# Fitting a nanobody to a phage head closure protein

A surface made largely of β-strands poses an awkward chemical problem. At this site on a phage head closure protein from Peribacillus, glycines left backbone exposed, lysines and a glutamate offered charge, and a few hydrophobic side chains lay among them. A binder had to repay the cost of stripping water from that mixture.

The target sequence: MDTRIEIGGYENIKDPITFISKRTWLKKYSTMSEKLKPITRSVYNESLPQTEYTISFRIRYKKGLKSGMIVKYKDAEYQLLFTEDSTRLKHEMILRCKDVK

The starting nanobody: QVQLQESGGGLVQAGESLRLSCAASGGTSSITGMGWFRQAPGKEREFVASINLLFDRTYAMDFVKGRFTISRDNSKNTLYLQMNSLKPEDTAVYYCAAKLLYSSDYSDDRYAYWGQGTQVTVSS

Folding the sequences together gives this model.
């Protein structure tokens, strides 16, 4: 794991001085991650299913991650589609994400 | 696969209080937010209040702020709307709604599941 990501979401929050709502980043986690390589083929699966996700991250386990949250990686944002348990390590999980437009 | 059931509506006089309940069942672990909407006769359905289940933040529209409080029972997938100081203009059918995909948008097309509604009538 060599790259820090932020996981969170945007909310419209009213500024207490101006009373104007602004789209505000709310960070739930900042964590080290390993960006996974695309799955090409497995030994026991001759074909890979085509999926909507385009990028994946391995992280240490975090509670409360849900679809639609945003993963900030370097200068880009990705939408979390779902999570998977790591088959190698029980204390790790995989974030399956897609590009945000 | 989420079912929502509202209760607690009724007829009250102006200035009185009501508490609406919304029981959620089914695949509720995937819900990212819940909210209340209302629709008065001849009007479009309007957003009232919501709770963000990821950050435990609540939001209510200015026309009900200070009078209505949205809350949730941690142990029972139940959403509440405490409505105080009711006015005749609060008369409407109140709907509970839930969304699966997290978003900051309050528009009703972001909510995947809806209850049947409960009538609230406030007489002067």
């Amino acid at each position: 794991m060599d790259t820090r990501i932020e996981i969170g979401g945007y909310e419209n929050i009213k500024d207490p001085i101006t009373f104007i709502s602004k789209r505000t980043w709310l960070k739930k986690y900042s964590t080290m991650s390993e960006k996974l390589k695309p799955i090409t083929r497995s030994v026991y699966n001759e074909s890979l299913p085509q999926t909507e996700y385009t990028i994946s991250f391995r992280i240490r386990y975090k509670k409360g991650l849900k679809s639609g949250m945003i993963v900030k990686y370097k200068d880009a944002e990705y939408q979390l589609l779902f999570t998977e348990d790591s088959t190698r390590l029980k204390h790790e999980m995989i974030l399956r994400c897609k590009d945000v437009k | 696969q989420v079912q929502l059931q509202e209760s607690g509506g009724g007829l009250v006089q102006a200035g009185e209080s009501l508490r609406l309940s919304c029981a959620a069942s089914g695949g509720t672990s995937s819900i990212t937010g819940m909210g209340w909407f209302r629709q008065a006769p001849g009007k479009e359905r309007e957003f009232v209040a919501s709770i963000n289940l990821l950050f435990d933040r609540t939001y209510a529209m200015d026309f009900v702020k200070g009078r209505f409080t949205i809350s949730r029972d941690n142990s029972k997938n139940t959403l509440y709307l405490q409505m105080n100081s009711l006015k005749p203009e609060d008369t409407a059918v109140y709907y509970c709604a839930a969304k699966l995909l997290y978003s900051s948008d309050y528009s009703d097309d972001r909510y995947a599941y809806w209850g049947q509604g409960t009538q609230v009538t406030v007489s002067s």

Numbering runs sequentially along each chain, with no antibody scheme. All structures and outcomes here were computed, and none was tested at the bench. Each mutant was made from, and compared with, the best design so far, called the template. Every replacement was in the nanobody.

## S104R

Ser104, in CDR3, packed against target Glu11. With arginine there, predicted affinity fell sharply. No reliable binding pose emerged. Although arginine could pair with a glutamate, its bulk may have been hard to accommodate, and target Arg23 presented a like charge nearby.

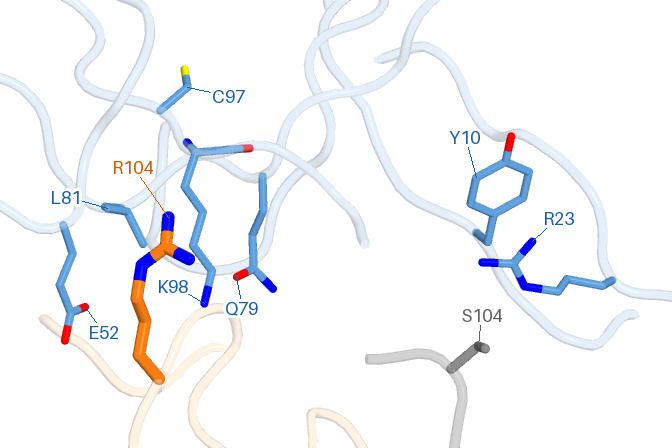
S104R overlaid on the template pose near target Tyr10 and Arg23, with the old side chain gray, the new one orange and target residues blue. Each close-up shows one of several predicted models, with close polar atoms joined by dashes; the discussion ignores those that don't recur across predictions.

## F55Y + Y102L

Phe55, in CDR2, lay against target Gly8, Gly9, Leu26 and Lys28. Tyr102, in CDR3, covered target Gly9 and Gly68 and hydrogen-bonded to Glu11 and the backbones of Tyr10 and Ser67. The mutant underperformed badly in silico. It could not be placed with confidence. Both replacements altered rings lying over glycines, so either could have been responsible.

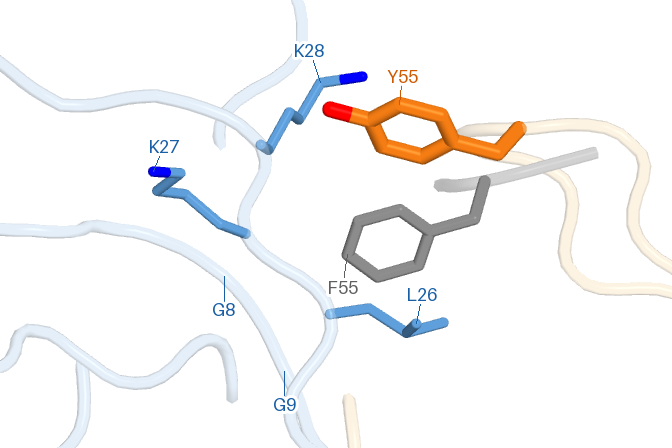
F55Y overlaid on the template pose by target Gly8, Gly9, Leu26 and Lys28.

## R57I

Arg57, in CDR2, rested on target Ile13. Changing it to isoleucine raised predicted affinity greatly, and this mutant became the template.

Ile57 packed against target Glu11 and Leu26. Binder Tyr59 now reached target Asn12, and binder Tyr106 hydrogen-bonded to target Glu11 and Asn12. Some contacts went, including the bond from binder Tyr102 to target Glu11. A compact hydrocarbon probably suited the leucine's neighborhood better than a long cation, letting the surrounding residues settle differently.

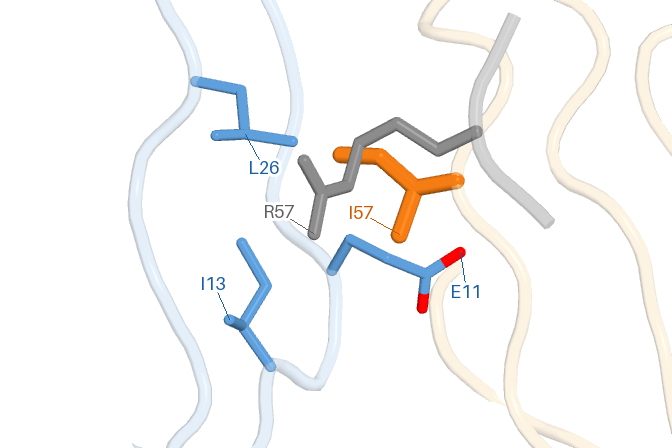
R57I among target Glu11, Ile13 and Leu26.

## S104P

In the new template, Ser104 made a backbone hydrogen bond to target Asn12. The proline mutant was expected to be a much weaker binder. Pro104 kept that bond and packed on target Tyr10 and Glu11, but binder Tyr59 lost its contact with target Asn12, and Tyr106 its hydrogen bond there. The rigid ring may have shifted the loop at its neighbors' expense.

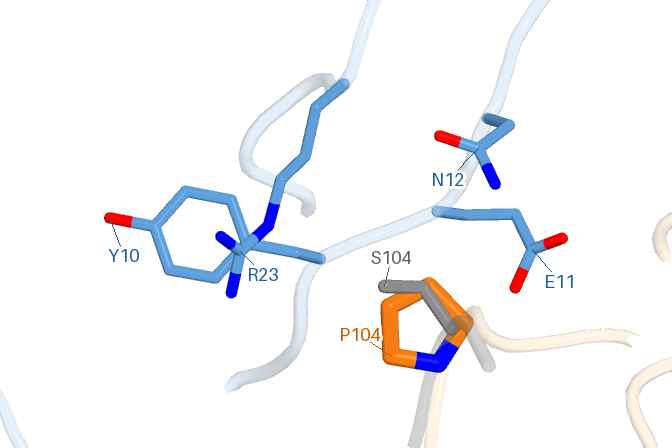
S104P beside target Tyr10, Glu11 and Asn12.

## S29W + L101T

Ser29, in CDR1, bonded through its backbone to target Lys66, while Leu101, in CDR3, lay against target Ser67 and Gly68. The predicted effect was strongly negative. Trp29 retained the backbone bond, but Thr101 only grazed its partners, and the salt bridge from binder Asp62 to target Lys14 disappeared. Threonine's shorter reach was a plausible cause, though tryptophan may have contributed.

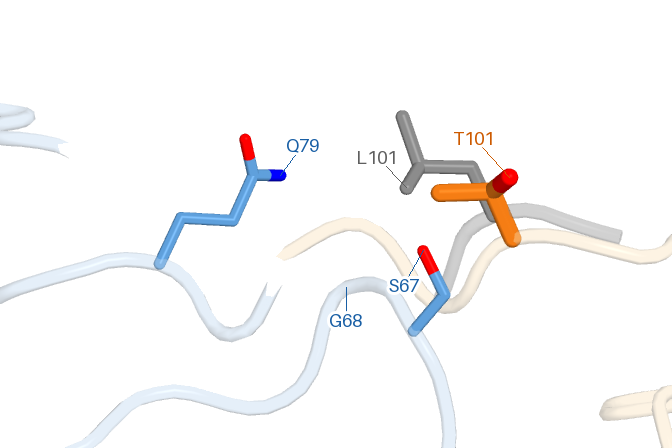
L101T next to target Ser67 and Gly68.

## S104Q

Glutamine took the place of Ser104, whose backbone bonded to target Asn12. Predicted affinity dropped steeply. Gln104 packed on target Tyr10 and Arg23 and hydrogen-bonded to the latter, yet binder positions 59, 104 and 106 all let go of target Asn12. The longer side chain apparently gained its contacts by displacing more useful ones.

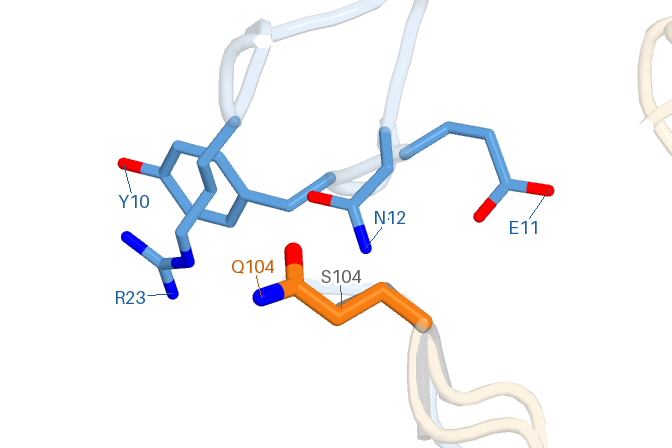
S104Q with target Tyr10, Asn12 and Arg23.

## L54A + Y106F

Leu54, in CDR2, packed on target Lys66 and Met69, and Tyr106, in CDR3, hydrogen-bonded to target Glu11 and Asn12. This pair underperformed in silico. Ala54 still touched target Met69 and gained a backbone bond to Lys28, but no longer reached Lys66. Phe106 made no lasting contact, suggesting that the hydroxyl had held the ring in place. The two losses could not be weighed separately.

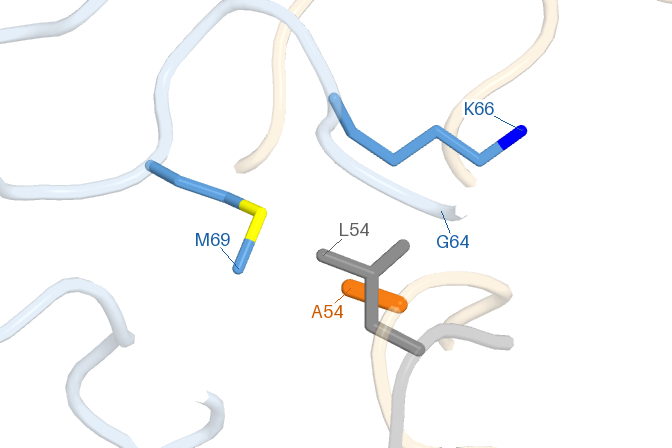
L54A near target Lys66 and Met69.

## L101G

This replacement removed the Leu101 side chain that covered target Ser67 and Gly68. A far weaker binder was expected, and no dependable pose was found. Glycine gives up packing and loosens a loop, which could also have unsettled the adjacent Tyr102.

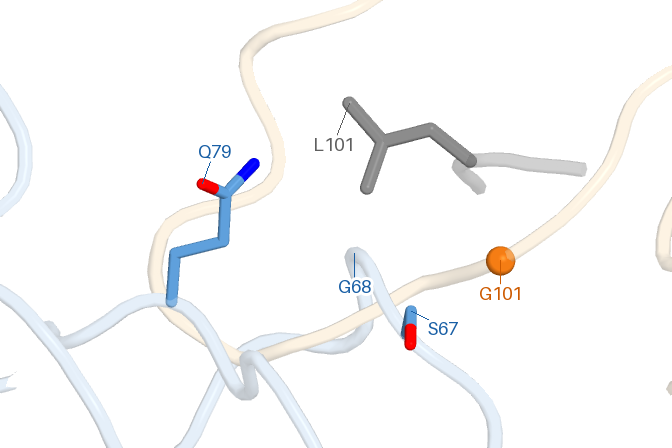
L101G overlaid on the template pose by target Ser67 and Gly68.

## L54N + Y59I

Leu54 touched target Lys66 and Met69, and Tyr59, also in CDR2, leaned on target Asn12. Predicted affinity fell a long way. The complex had no convincing arrangement. A polar amide beside methionine and the loss of a broad ring were both possible explanations.

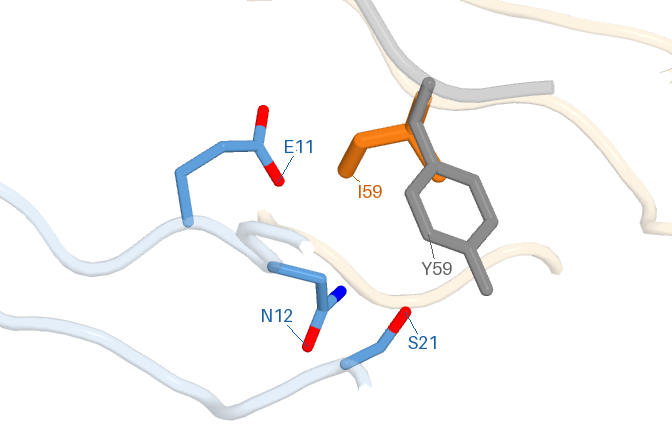
Y59I overlaid on the template pose near target Glu11, Asn12 and Ser21.

## F55Y

Here the only change was a hydroxyl added to Phe55, which packed on target Gly8, Leu26 and Lys28. The predicted effect was large and negative, with no trustworthy pose. The ring probably occupied a snug space where an extra oxygen would clash or lack a partner. This replacement could have accounted for the earlier F55Y + Y102L result by itself.

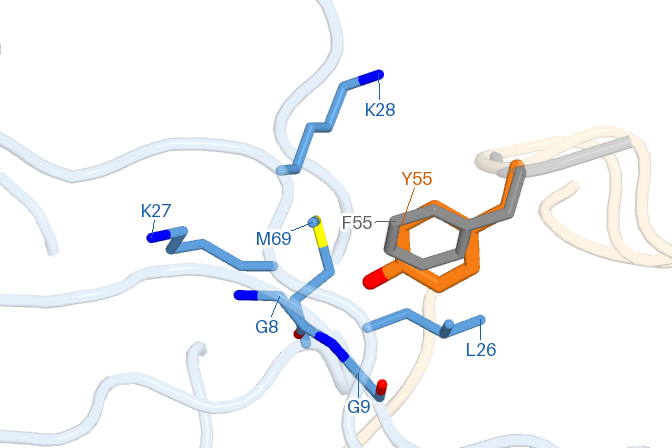
F55Y overlaid on the template pose amid target Gly8, Leu26 and Lys28.

## S29T + Y106D

Ser29 contacted target Lys66 through its backbone, and Tyr106 engaged target Glu11 and Asn12. Together the replacements lowered predicted affinity. Thr29 preserved the backbone bond, whereas Asp106 had no stable partner. Aspartate was the likelier culprit, being short and sharing the glutamate's charge, but it was not tested alone.

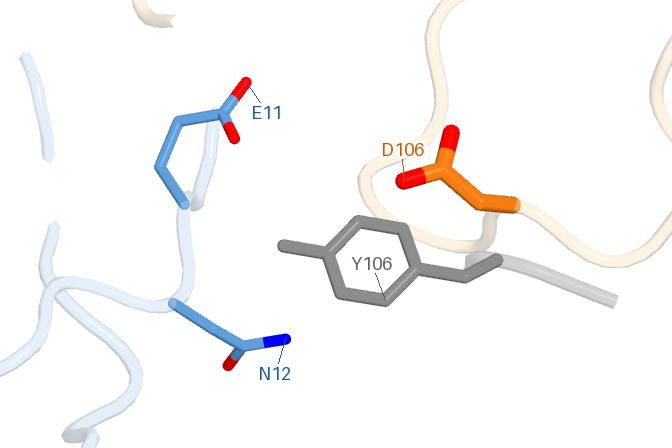
Y106D facing target Glu11 and Asn12.

## N52D + Y59W

Asn52, in CDR2, hydrogen-bonded to target Glu11, and Tyr59 packed on target Asn12. In silico, the mutant underperformed by a wide margin. Its binding position remained unresolved. Aspartate would swap a hydrogen-bond donor for a charge that repels glutamate, while tryptophan may have been too bulky.

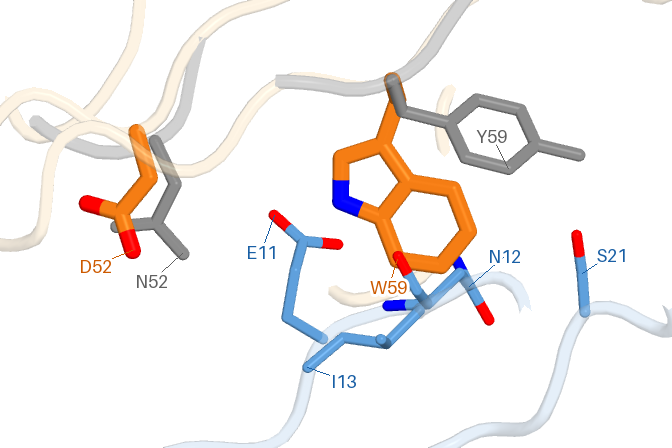
N52D and Y59W overlaid on the template pose near target Glu11, Asn12 and Ser21.

## L100V + D108A

Both positions were in CDR3. Leu100 just brushed target Ser67, and Asp108 had no consistent target contact. Predicted affinity rose, and both replacements joined R57I in the template.

Val100 and Ala108 made no new contacts themselves, although the backbone of binder Ala60 gained a hydrogen bond to target Lys14. The contacts did not readily explain the gain. An indirect effect on loop shape was possible, from either replacement or both.

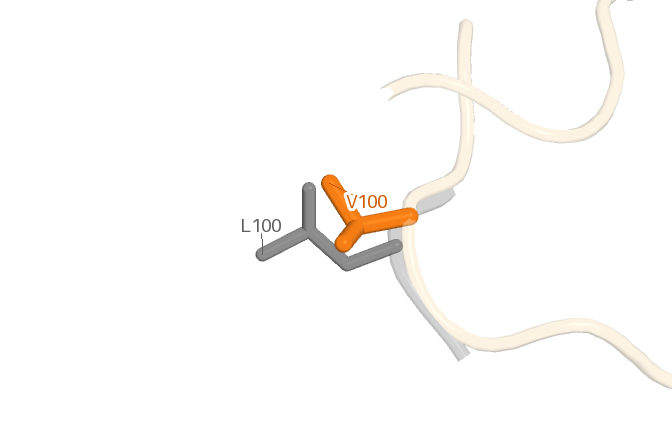
L100V, with no target residue close enough to be drawn.

## T32L + Y106D

Thr32, in CDR1, packed against target Lys66, while Tyr106 bonded to target Glu11 and Asn12. The mutant was expected to bind much more weakly and had no credible pose. Y106D had accompanied a smaller loss on the previous template, hinting that the larger Leu32 added crowding.

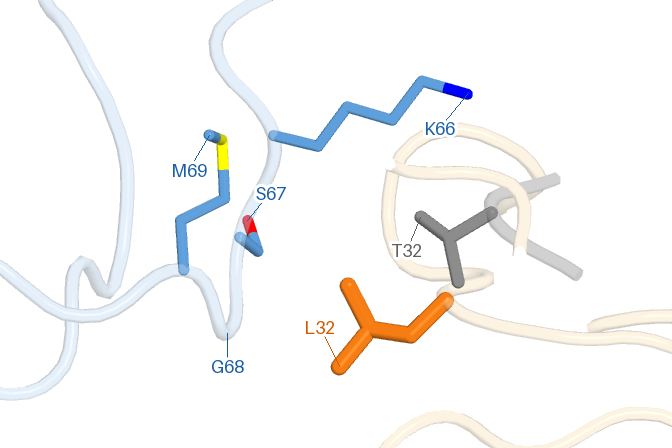
T32L beside target Lys66, Ser67, Gly68 and Met69.

## Y59I + Y102I

In this template, Tyr59 packed on target Asn12, Lys14 and Ser21 and hydrogen-bonded to the serine. Tyr102 spanned target Gly9, Tyr10 and Gly68, bonding to the backbones of Tyr10 and Ser67. The predicted effect of the two isoleucines was severely negative. No pose could be assigned with confidence. Isoleucine has neither a flat face nor a hydroxyl, so both positions probably suffered.

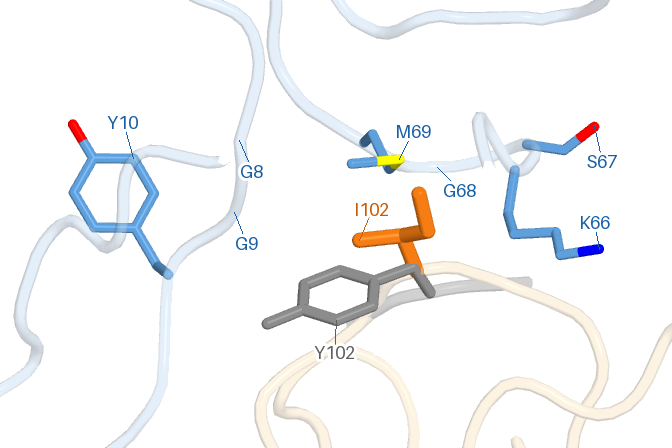
Y102I overlaid on the template pose near target Gly9, Tyr10, Ser67 and Gly68.

## L54E + Y59W

Leu54 lay on target Lys66 and Met69, and Tyr59 on target Asn12, Lys14 and Ser21. Predicted affinity plunged, leaving the pose uncertain. Glutamate might have paired with the lysine, but burying its charge beside methionine would be costly. Tryptophan, lacking the hydroxyl that bonded to the serine, was an equally plausible cause.

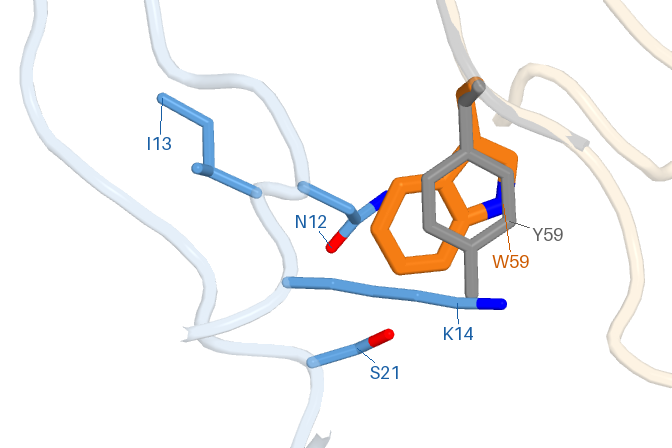
Y59W overlaid on the template pose by target Asn12, Lys14 and Ser21.

## I57R + Y106D

Ile57, which packed on target Glu11 and Leu26, reverted to arginine, and aspartate replaced Tyr106, the partner of target Glu11 and Asn12. This mutant underperformed heavily in silico. Arg57 returned to target Ile13, Asp106 found no partner, and binder Tyr59 lost its packing on target Asn12 and its bond to Ser21. The pattern fitted an undoing of the R57I gain, although Y106D probably shared the blame.

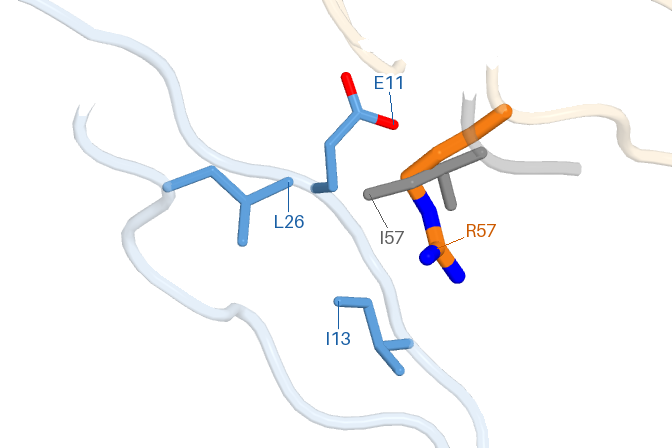
I57R among target Glu11, Ile13 and Leu26.

## S104P on the updated template

Ser104 now hydrogen-bonded to target Arg23 as well as making its backbone bond to Asn12. Proline lowered predicted affinity, though less than before. It kept the backbone bond and packed on target Tyr10, but had no hydroxyl for Arg23. With arginine and glutamine also disfavored, the position seemed to suit a small polar residue.

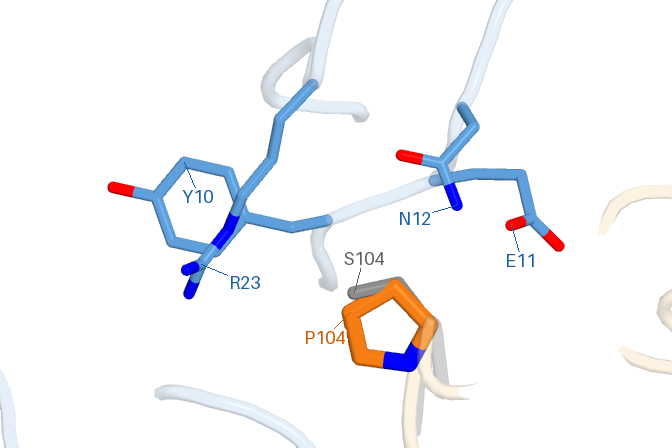
S104P near target Tyr10, Asn12 and Arg23.

## L54V + Y106G

Valine replaced Leu54, which touched target Lys66 and Met69, and glycine replaced Tyr106, which bonded to target Glu11 and Asn12. The result was expected to be a weaker binder. Val54 kept both contacts and added a backbone bond to target Lys28. Gly106 made no steady contact, and binder Tyr59 slipped off target Asn12. This pointed toward the missing tyrosine without clearing the valine.

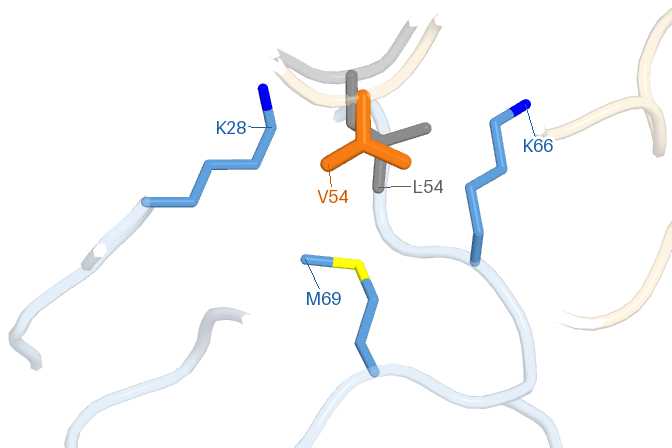
L54V with target Lys28, Lys66 and Met69.

## R57I + L100V + D108A

The best design overall carried these three replacements. It far outperformed the starting nanobody in silico, and its interface was modelled with confidence.

The final sequence: QVQLQESGGGLVQAGESLRLSCAASGGTSSITGMGWFRQAPGKEREFVASINLLFDITYAMDFVKGRFTISRDNSKNTLYLQMNSLKPEDTAVYYCAAKVLYSSDYSADRYAYWGQGTQVTVSS

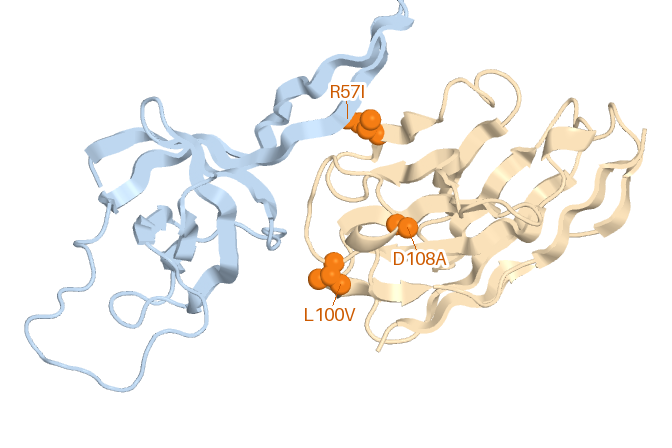
The final complex, with the target pale blue, the nanobody pale orange and the side chains that differ from the start as orange spheres.

## What this target asked of a binder

The predictions favored a hydrophobic face on CDR2: Phe55 over target Gly8, Leu26 and Lys28, Ile57 against target Glu11 and Leu26, and Leu54 against target Lys66 and Met69. In CDR3 they favored leucine at 101 to cover target Ser67 and Gly68, and serine at 104 by target Asn12 and Arg23. Single replacements supported the preferences at 55, 57, 101 and 104.

Evidence from paired replacements favored tyrosines that both packed and hydrogen-bonded: Tyr59 at target Ser21, Tyr102 along the target's exposed backbone, and Tyr106 at target Glu11 and Asn12. Binder Asn52 supplied a donor to target Glu11, Ser29 and Thr32 met target Lys66, and Asp62 paired with target Lys14.

The changes to avoid, by these predictions, were a hydroxyl on the ring at 55, arginine at 57, a shortened side chain at 101, and bulk or rigidity at 104. Less certainly, they disfavored polar groups at 54, leucine at 32, and acids at 52 or 106 facing target Glu11.